The target is the ATP synthase epsilon chain from Clostridium tepidiprofundi.

Target sequence: MGKMDISVLTPQSTFYSGEISKLFVTDINGSLGILPNHSPLITVLIPSTVRFVSSDGGEKEFSISQGILKVINNKIVILCDECKWKSEP

Starting minibinder: MSLSSEEKAIILAIIIVRMIAKSRKELKKTTDPSKKEFYELRIEFLRENLKENGLPPYEPFLEVIQ

Co-folded model of the target and the binder:
């Protein structure tokens, strides 16, 4: 059971920082799932919904306008201009 | 309607150049250390992405980001 550390940053502050087990993002080529021990990756994210599963099993979703993702050694950094938590309907 | 590999690469290069340009513009405007660090890091990641993905050598696009 593997875990990853994520940091989601905006120009103003850290939007989210925590330990997660799964991350789902979207780049120009489509949807990506990031799991522990994923190979190094850097890619531009298009405006989309990001979804992740925290290590305690909770799922969260937030929207981004546009950003860039870097994954290496179970560390994930997302940089975006605007991030908003999605209200659940 | 599908895009070729070449068309996607060109579109991606344009997006990256525009993101770098926006980041440099914001760097000139800000005195906030946190914003400065964010935009510097974003430029670093975007340049790394261009290098690793072998994007088209559109040198005029890269010069716009100065």

All structures and changes in binding described here were predicted by computation, not measured.

The L12K/E52R change was predicted to be neutral for binding. On the binder's first helix, L12 had rested against target V44, whereas the lysine lay against target I28, and binder M19 picked up a contact with V44. On the second helix, position 52 only grazed the target around I42 with either side chain. Both sites seemed able to hold a positive charge, and the starting design remained the current lead.

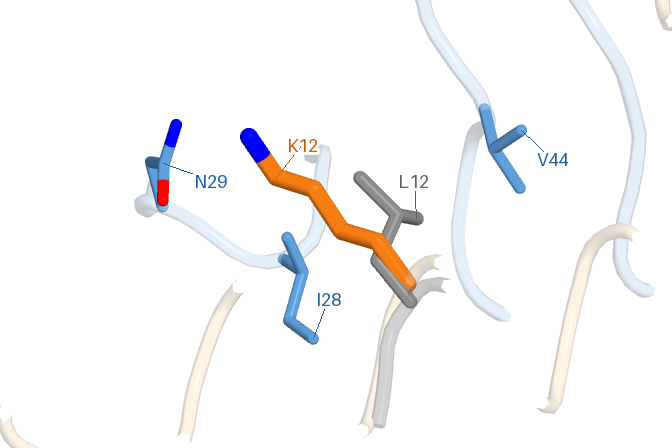
L12K beside target I28, N29 and V44, with the old side chain gray, the new one orange and target residues blue. In every panel, a dashed line is a polar contact in that particular model; the discussion ignores those that don't recur across predictions.

The interaction made by the S34W/N49A mutant was predicted to gain strength over the current lead. On the second helix, S34 had hardly reached target P11. The tryptophan covered target L9, P11, Q12 and S13 and hydrogen-bonded to the backbone of T10 and P11. A49 still touched target I42 but gave up the asparagine's hydrogen bond to its backbone, and binder F38 lost contact with target C80. The broad new footprint of W34 was the likelier source of the gain, though neither swap was tested alone. Both were carried forward.

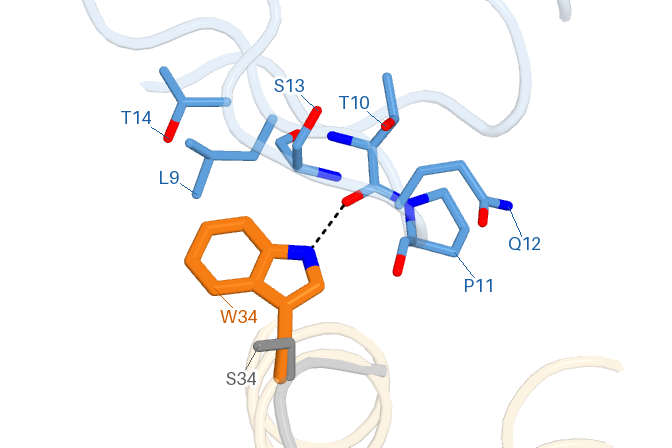
S34W with target residues L9 through T14.

With I15S/K35M/R42L/A49Y in place, predicted binding was about the same as for the current lead. The binder's S15 hydrogen-bonded to target Q66, and M35 sat on target P11 as the lysine had. L42 stayed against target L79 but could not keep the arginine's salt bridge to target D81. Y49 spread from target I42 onto T43 and V44. Gains and losses may have cancelled, or each may have been small, and none of the swaps was kept.

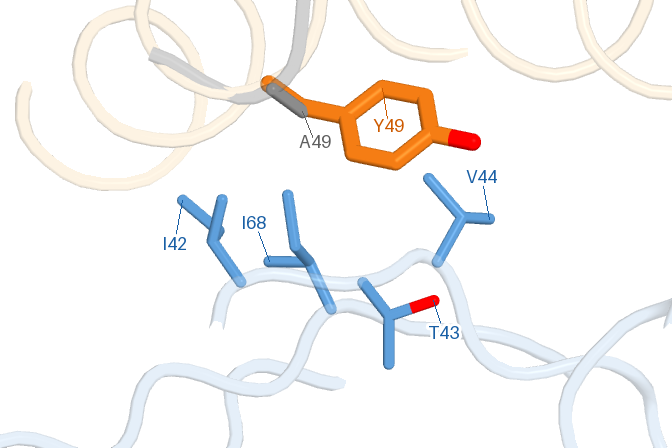
A49Y with target I42, T43, V44 and I68.

L12F/I15A/M19L/F45L was likely neutral for binding the target, relative to the current lead. On the first helix, F12 reached target T43 as well as V44, A15 remained marginal, and L19 kept target Q66 but lost G67. On the second, F45 had lain across target I42, I68, K70, V77 and L79, a largely hydrophobic patch of strand residues. The leucine no longer reached K70 or V77. A smaller nonpolar side chain appeared tolerable there, at least in this combination, but the lead was unchanged.

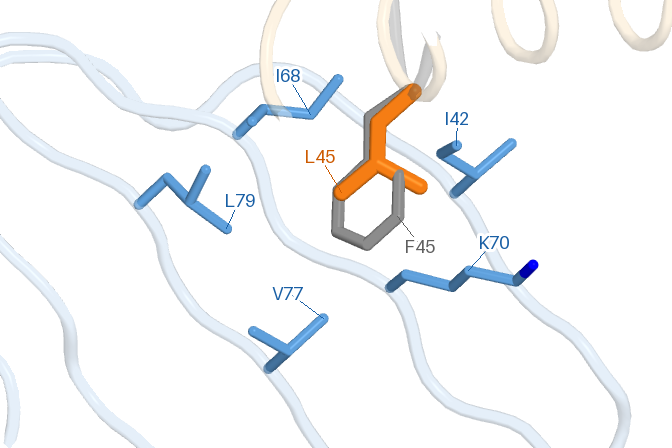
F45L with target I42, I68, K70, V77 and L79.

The M1H/T31S/R42M/F45W change was predicted to help binding. Binder positions 1 and 31 lay in loops and made no lasting contact before or after. M42 kept the contact with target L79 while giving up the salt bridge to D81, and W45 met the same target residues as the phenylalanine. Binder F38 regained target C80, while A49 eased away from target I42. A larger ring and an uncharged neighbour plausibly suited this nonpolar surface better, though their shares could not be separated. This mutant became the current lead with all four swaps.

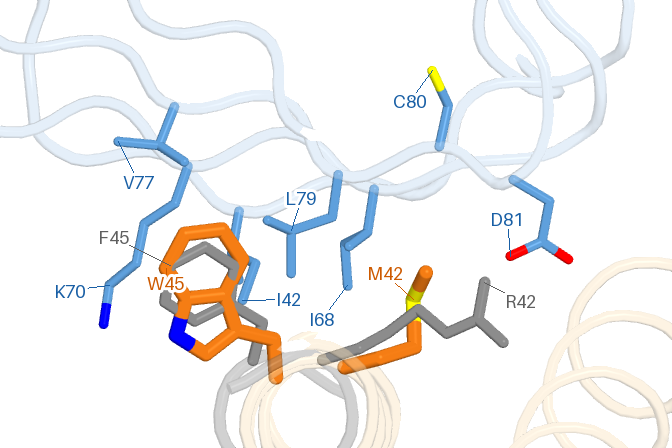
F45W and R42M with target I42, I68, K70, V77, L79, C80 and D81.

The F61L mutant was predicted to form a stronger interaction than the current lead. Position 61 sat on the binder's third helix, where neither side chain held a contact with the target, so the contacts did not explain the gain. An effect on the binder's own packing was possible. The swap was carried forward.

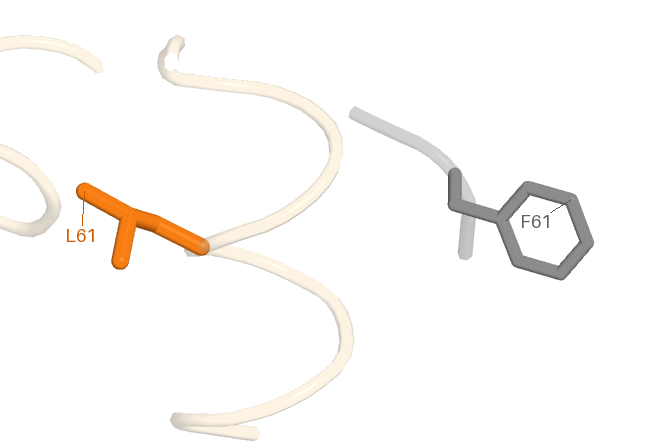
F61L, with the earlier binder laid onto the new pose and no target residue near enough to draw.

With K35Y/L41F in place, binding was expected to be weaker than for the current lead. On the second helix, Y35 rested on target P11 much as the lysine had. L41 had fitted against target L79, but the phenylalanine only brushed it, and binder K8 lost a contact with target I28. The rigid ring may have suited position 41 poorly, although the tyrosine could also have contributed. Neither swap was kept.

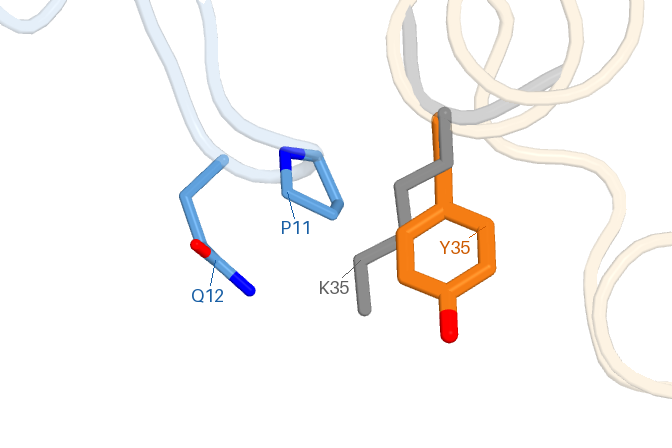
K35Y with target P11 and Q12.

K35E/L46R was likely to be strongly detrimental to binding, relative to the current lead. E35 reversed the binder's charge at that site but still lay on target P11. L46, also on the second helix, had been seated on target I68, which the arginine scarcely touched. Placing a charge against that hydrophobic side chain was the more obvious liability, but the pair did not isolate it. The mutant was dropped.

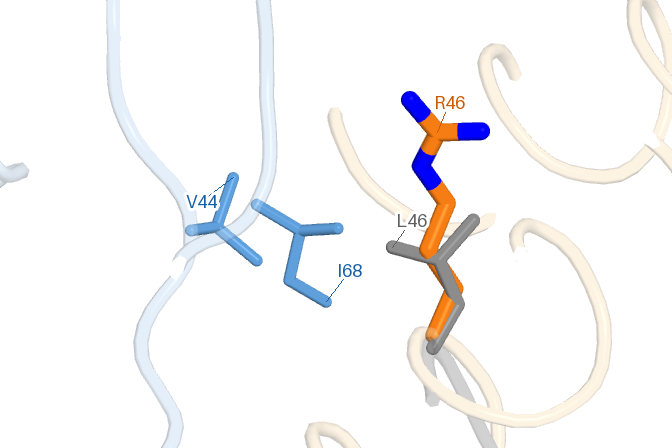
L46R with target V44 and I68.

The K8M/I15L/W34Q/F38M change was predicted to hurt binding badly. The first helix gained contacts, with M8 reaching target N29 as well as I28, and L15 settling on target V44 and Q66. On the second helix, however, Q34 kept none of the tryptophan's packing or backbone hydrogen bonds, and M38 lost the phenylalanine's contacts with target L9 and C80. Removing both aromatic rings around target P11 probably outweighed anything the first helix added. The lead stood.

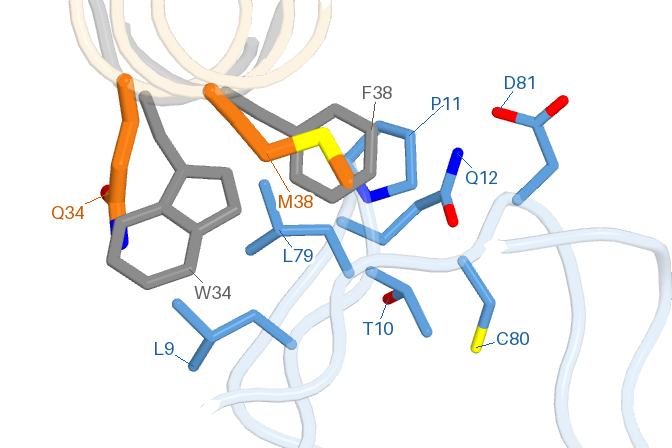
F38M and W34Q with target L9 through Q12 and L79 through D81.

The interaction made by the L46K mutant was predicted to lose much of the strength of the current lead. Like the arginine before it, the lysine made only glancing contact with target I68, and a new contact between binder M19 and target V44 did not compensate. This single swap pinned the loss on position 46, presumably because a nonpolar contact was traded for a charge that is costly to shield from water. L46 stayed.

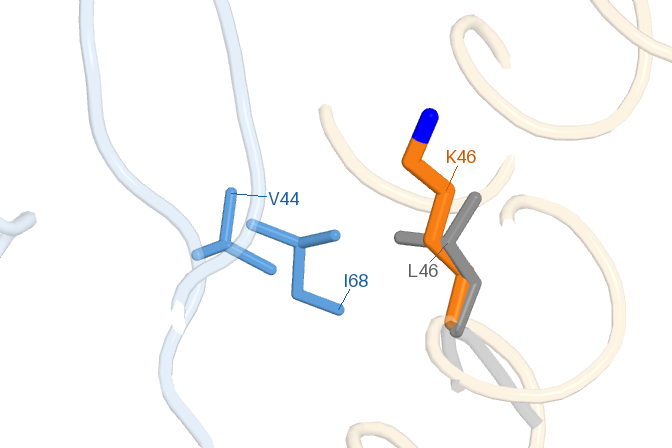
L46K with target V44 and I68.

With I15D in place, computed binding was about the same as for the current lead. The isoleucine had only skimmed target V44 and Q66. The aspartate hydrogen-bonded to Q66, and binder K8 formed another hydrogen bond to target N29. Such bonds at the edge of an interface often do little more than replace bonds to water, which may explain why they brought no gain. The swap was not adopted.

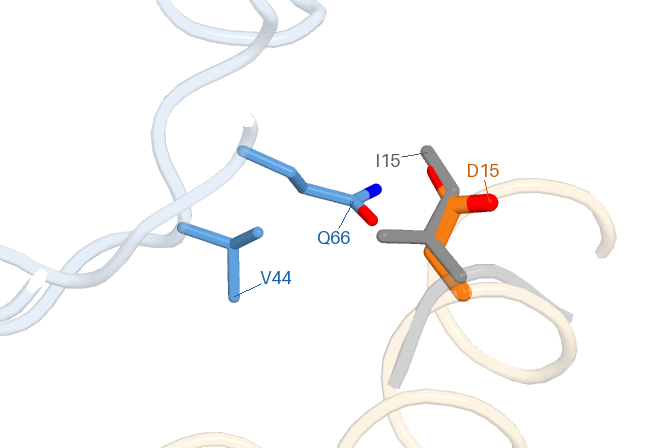
I15D with target V44 and Q66.

W45S/A49W was likely to be very detrimental to binding, compared with the current lead. The binder's S45 kept only target I68, leaving behind I42, K70, V77 and L79. One helical turn along, W49 lay on target I42, T43 and V44, where the alanine had made little contact, while binder E52 lost target I42. Since a tyrosine had been tolerated on the same footprint, the loss more plausibly came from uncovering the patch beneath position 45. Both swaps were discarded.

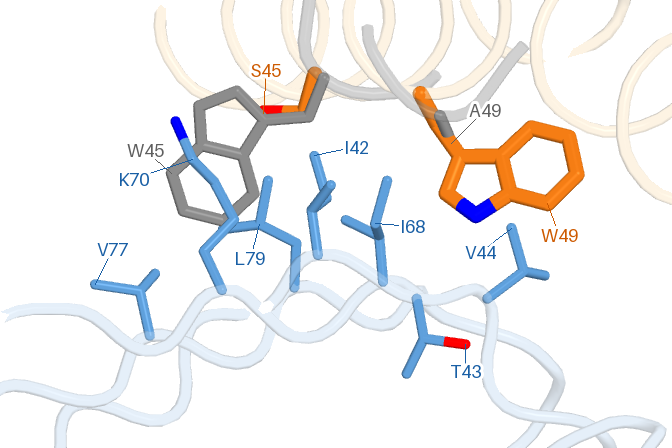
W45S and A49W with target I42, T43, V44, I68, K70, V77 and L79.

The K22A change was predicted to be neutral for binding. K22, on the binder's first helix, had formed a salt bridge with D81 in a target loop, and the alanine made no stable contact. The bridge apparently contributed little, in keeping with the earlier mutants that shed the R42 bridge to the same aspartate without a net penalty. The lead kept its lysine.

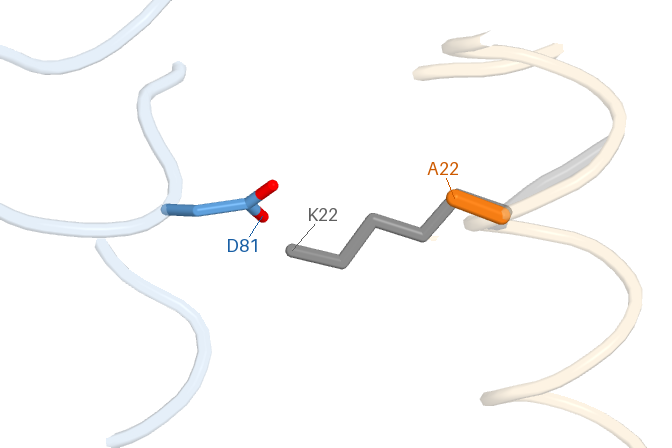
K22A with target D81.

The F38K mutant was predicted to interact far more weakly than the current lead. The binder's F38 had spanned target L9, T10 and P11 on one side and L79 and C80 on the other. The lysine kept only L9 and P11, and binder W34 also lost its contact with L9. A flexible, charged chain was evidently a poor substitute for a ring that joined two stretches of the target and may have supported the nearby tryptophan. F38 was retained.

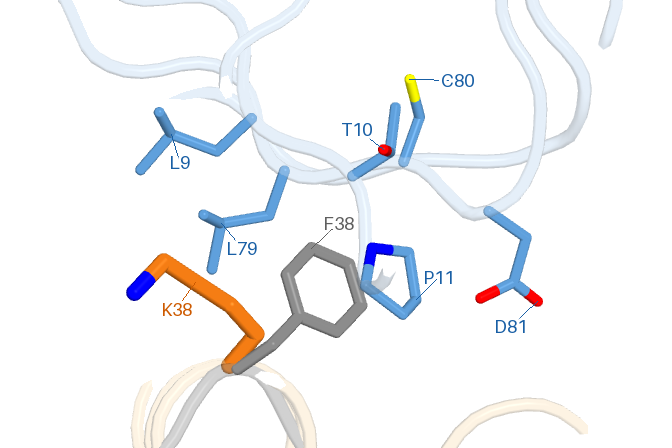
F38K with target L9, T10, P11, L79, C80 and D81.

With L46F in place, binding was expected to match that of the current lead. The phenylalanine kept target I68 and added V44. On the first helix, binder M19 lost target Q66 and G67, while I15 moved onto Q66 and K8 hydrogen-bonded to target N29. Set beside the lysine and arginine results, this suggested that hydrophobic character mattered more than exact shape at position 46. The lead did not change.

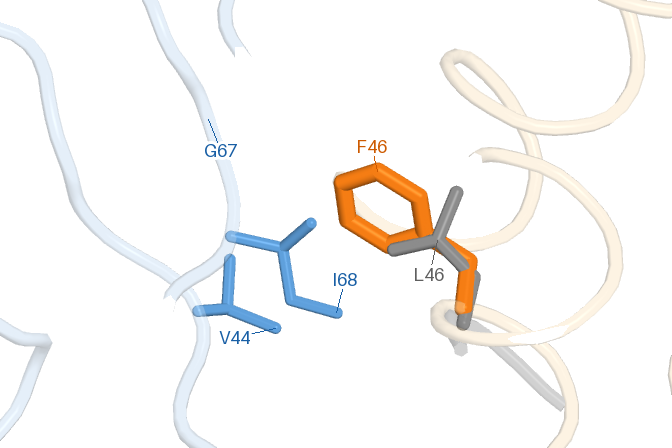
L46F with target V44, G67 and I68.

M19E/F38L/L41M/E52H was likely detrimental to binding, relative to the current lead. The binder's E19 hydrogen-bonded to target Q66 but brought a negative charge close to target D81. L38 held target L9, T10 and P11 but fell short of L79 and C80, while M41 and H52 preserved the contacts with target L79 and I42, respectively. Charge repulsion, the shorter reach at position 38, or both could have caused the loss. None of these swaps was kept.

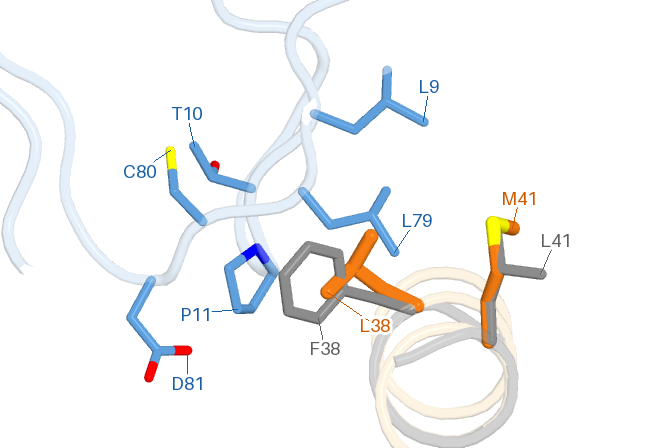
F38L and L41M with target L9, T10, P11, L79, C80 and D81.

The L12F/K22R/L41D/A49R change was predicted to hurt binding severely. The mutant could not be placed reliably on the target, so its contacts could not be read. In the current lead, binder L12 lay on target V44, K22 paired with D81, L41 lay on L79, and A49 hovered near I42, V44 and I68. L12F had been tolerated earlier and K22R preserved the charge, which left the new charges facing hydrophobic surface at positions 41 and 49 as tentative suspects. The mutant was dropped.

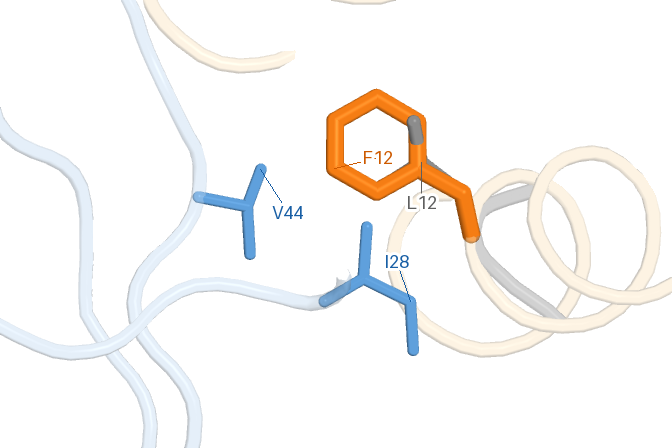
L12F with target I28 and V44, with the mutant laid onto the earlier design's pose.

The best design overall was the F61L mutant, which carried M1H/T31S/S34W/R42M/F45W/N49A/F61L relative to the start. It was predicted to bind far better than the starting design, with a confidently modelled interface.

Final sequence: HSLSSEEKAIILAIIIVRMIAKSRKELKKTSDPWKKEFYELMIEWLREALKENGLPPYEPLLEVIQ

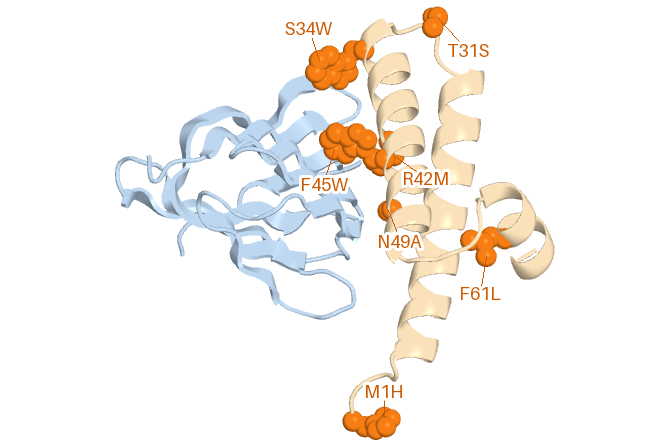
The final complex, with the target pale blue, the binder pale orange and the side chains that differ from the start as orange spheres.

The predictions favored a binder whose second helix laid large nonpolar side chains over two adjoining areas of the target. Around target L9 to S13, they favored tryptophan at binder position 34, which also bonded to the backbone, and phenylalanine at 38, reaching across to target L79 and C80. Over target I42, I68, V77 and L79, they favored a bulky hydrophobe at 45, with tryptophan in the best design, and leucine or phenylalanine at 46. Leucine at 41 and methionine at 42 completed the cover of target L79. Leucine at 61 was preferred to phenylalanine for reasons the contacts did not reveal.

The margins were more forgiving. Binder positions 12, 15 and 52 accepted varied side chains, the salt bridges to target D81 looked dispensable, and extra hydrogen bonds to target Q66 or N29 brought no predicted gain. The clearest thing to avoid was lysine at binder position 38 or 46, each very costly alone. Mutants with several swaps also argued, less directly, against arginine at 46, smaller side chains at 34 or 38, serine at 45, a ring or an acid at 41, and a negative charge near target D81.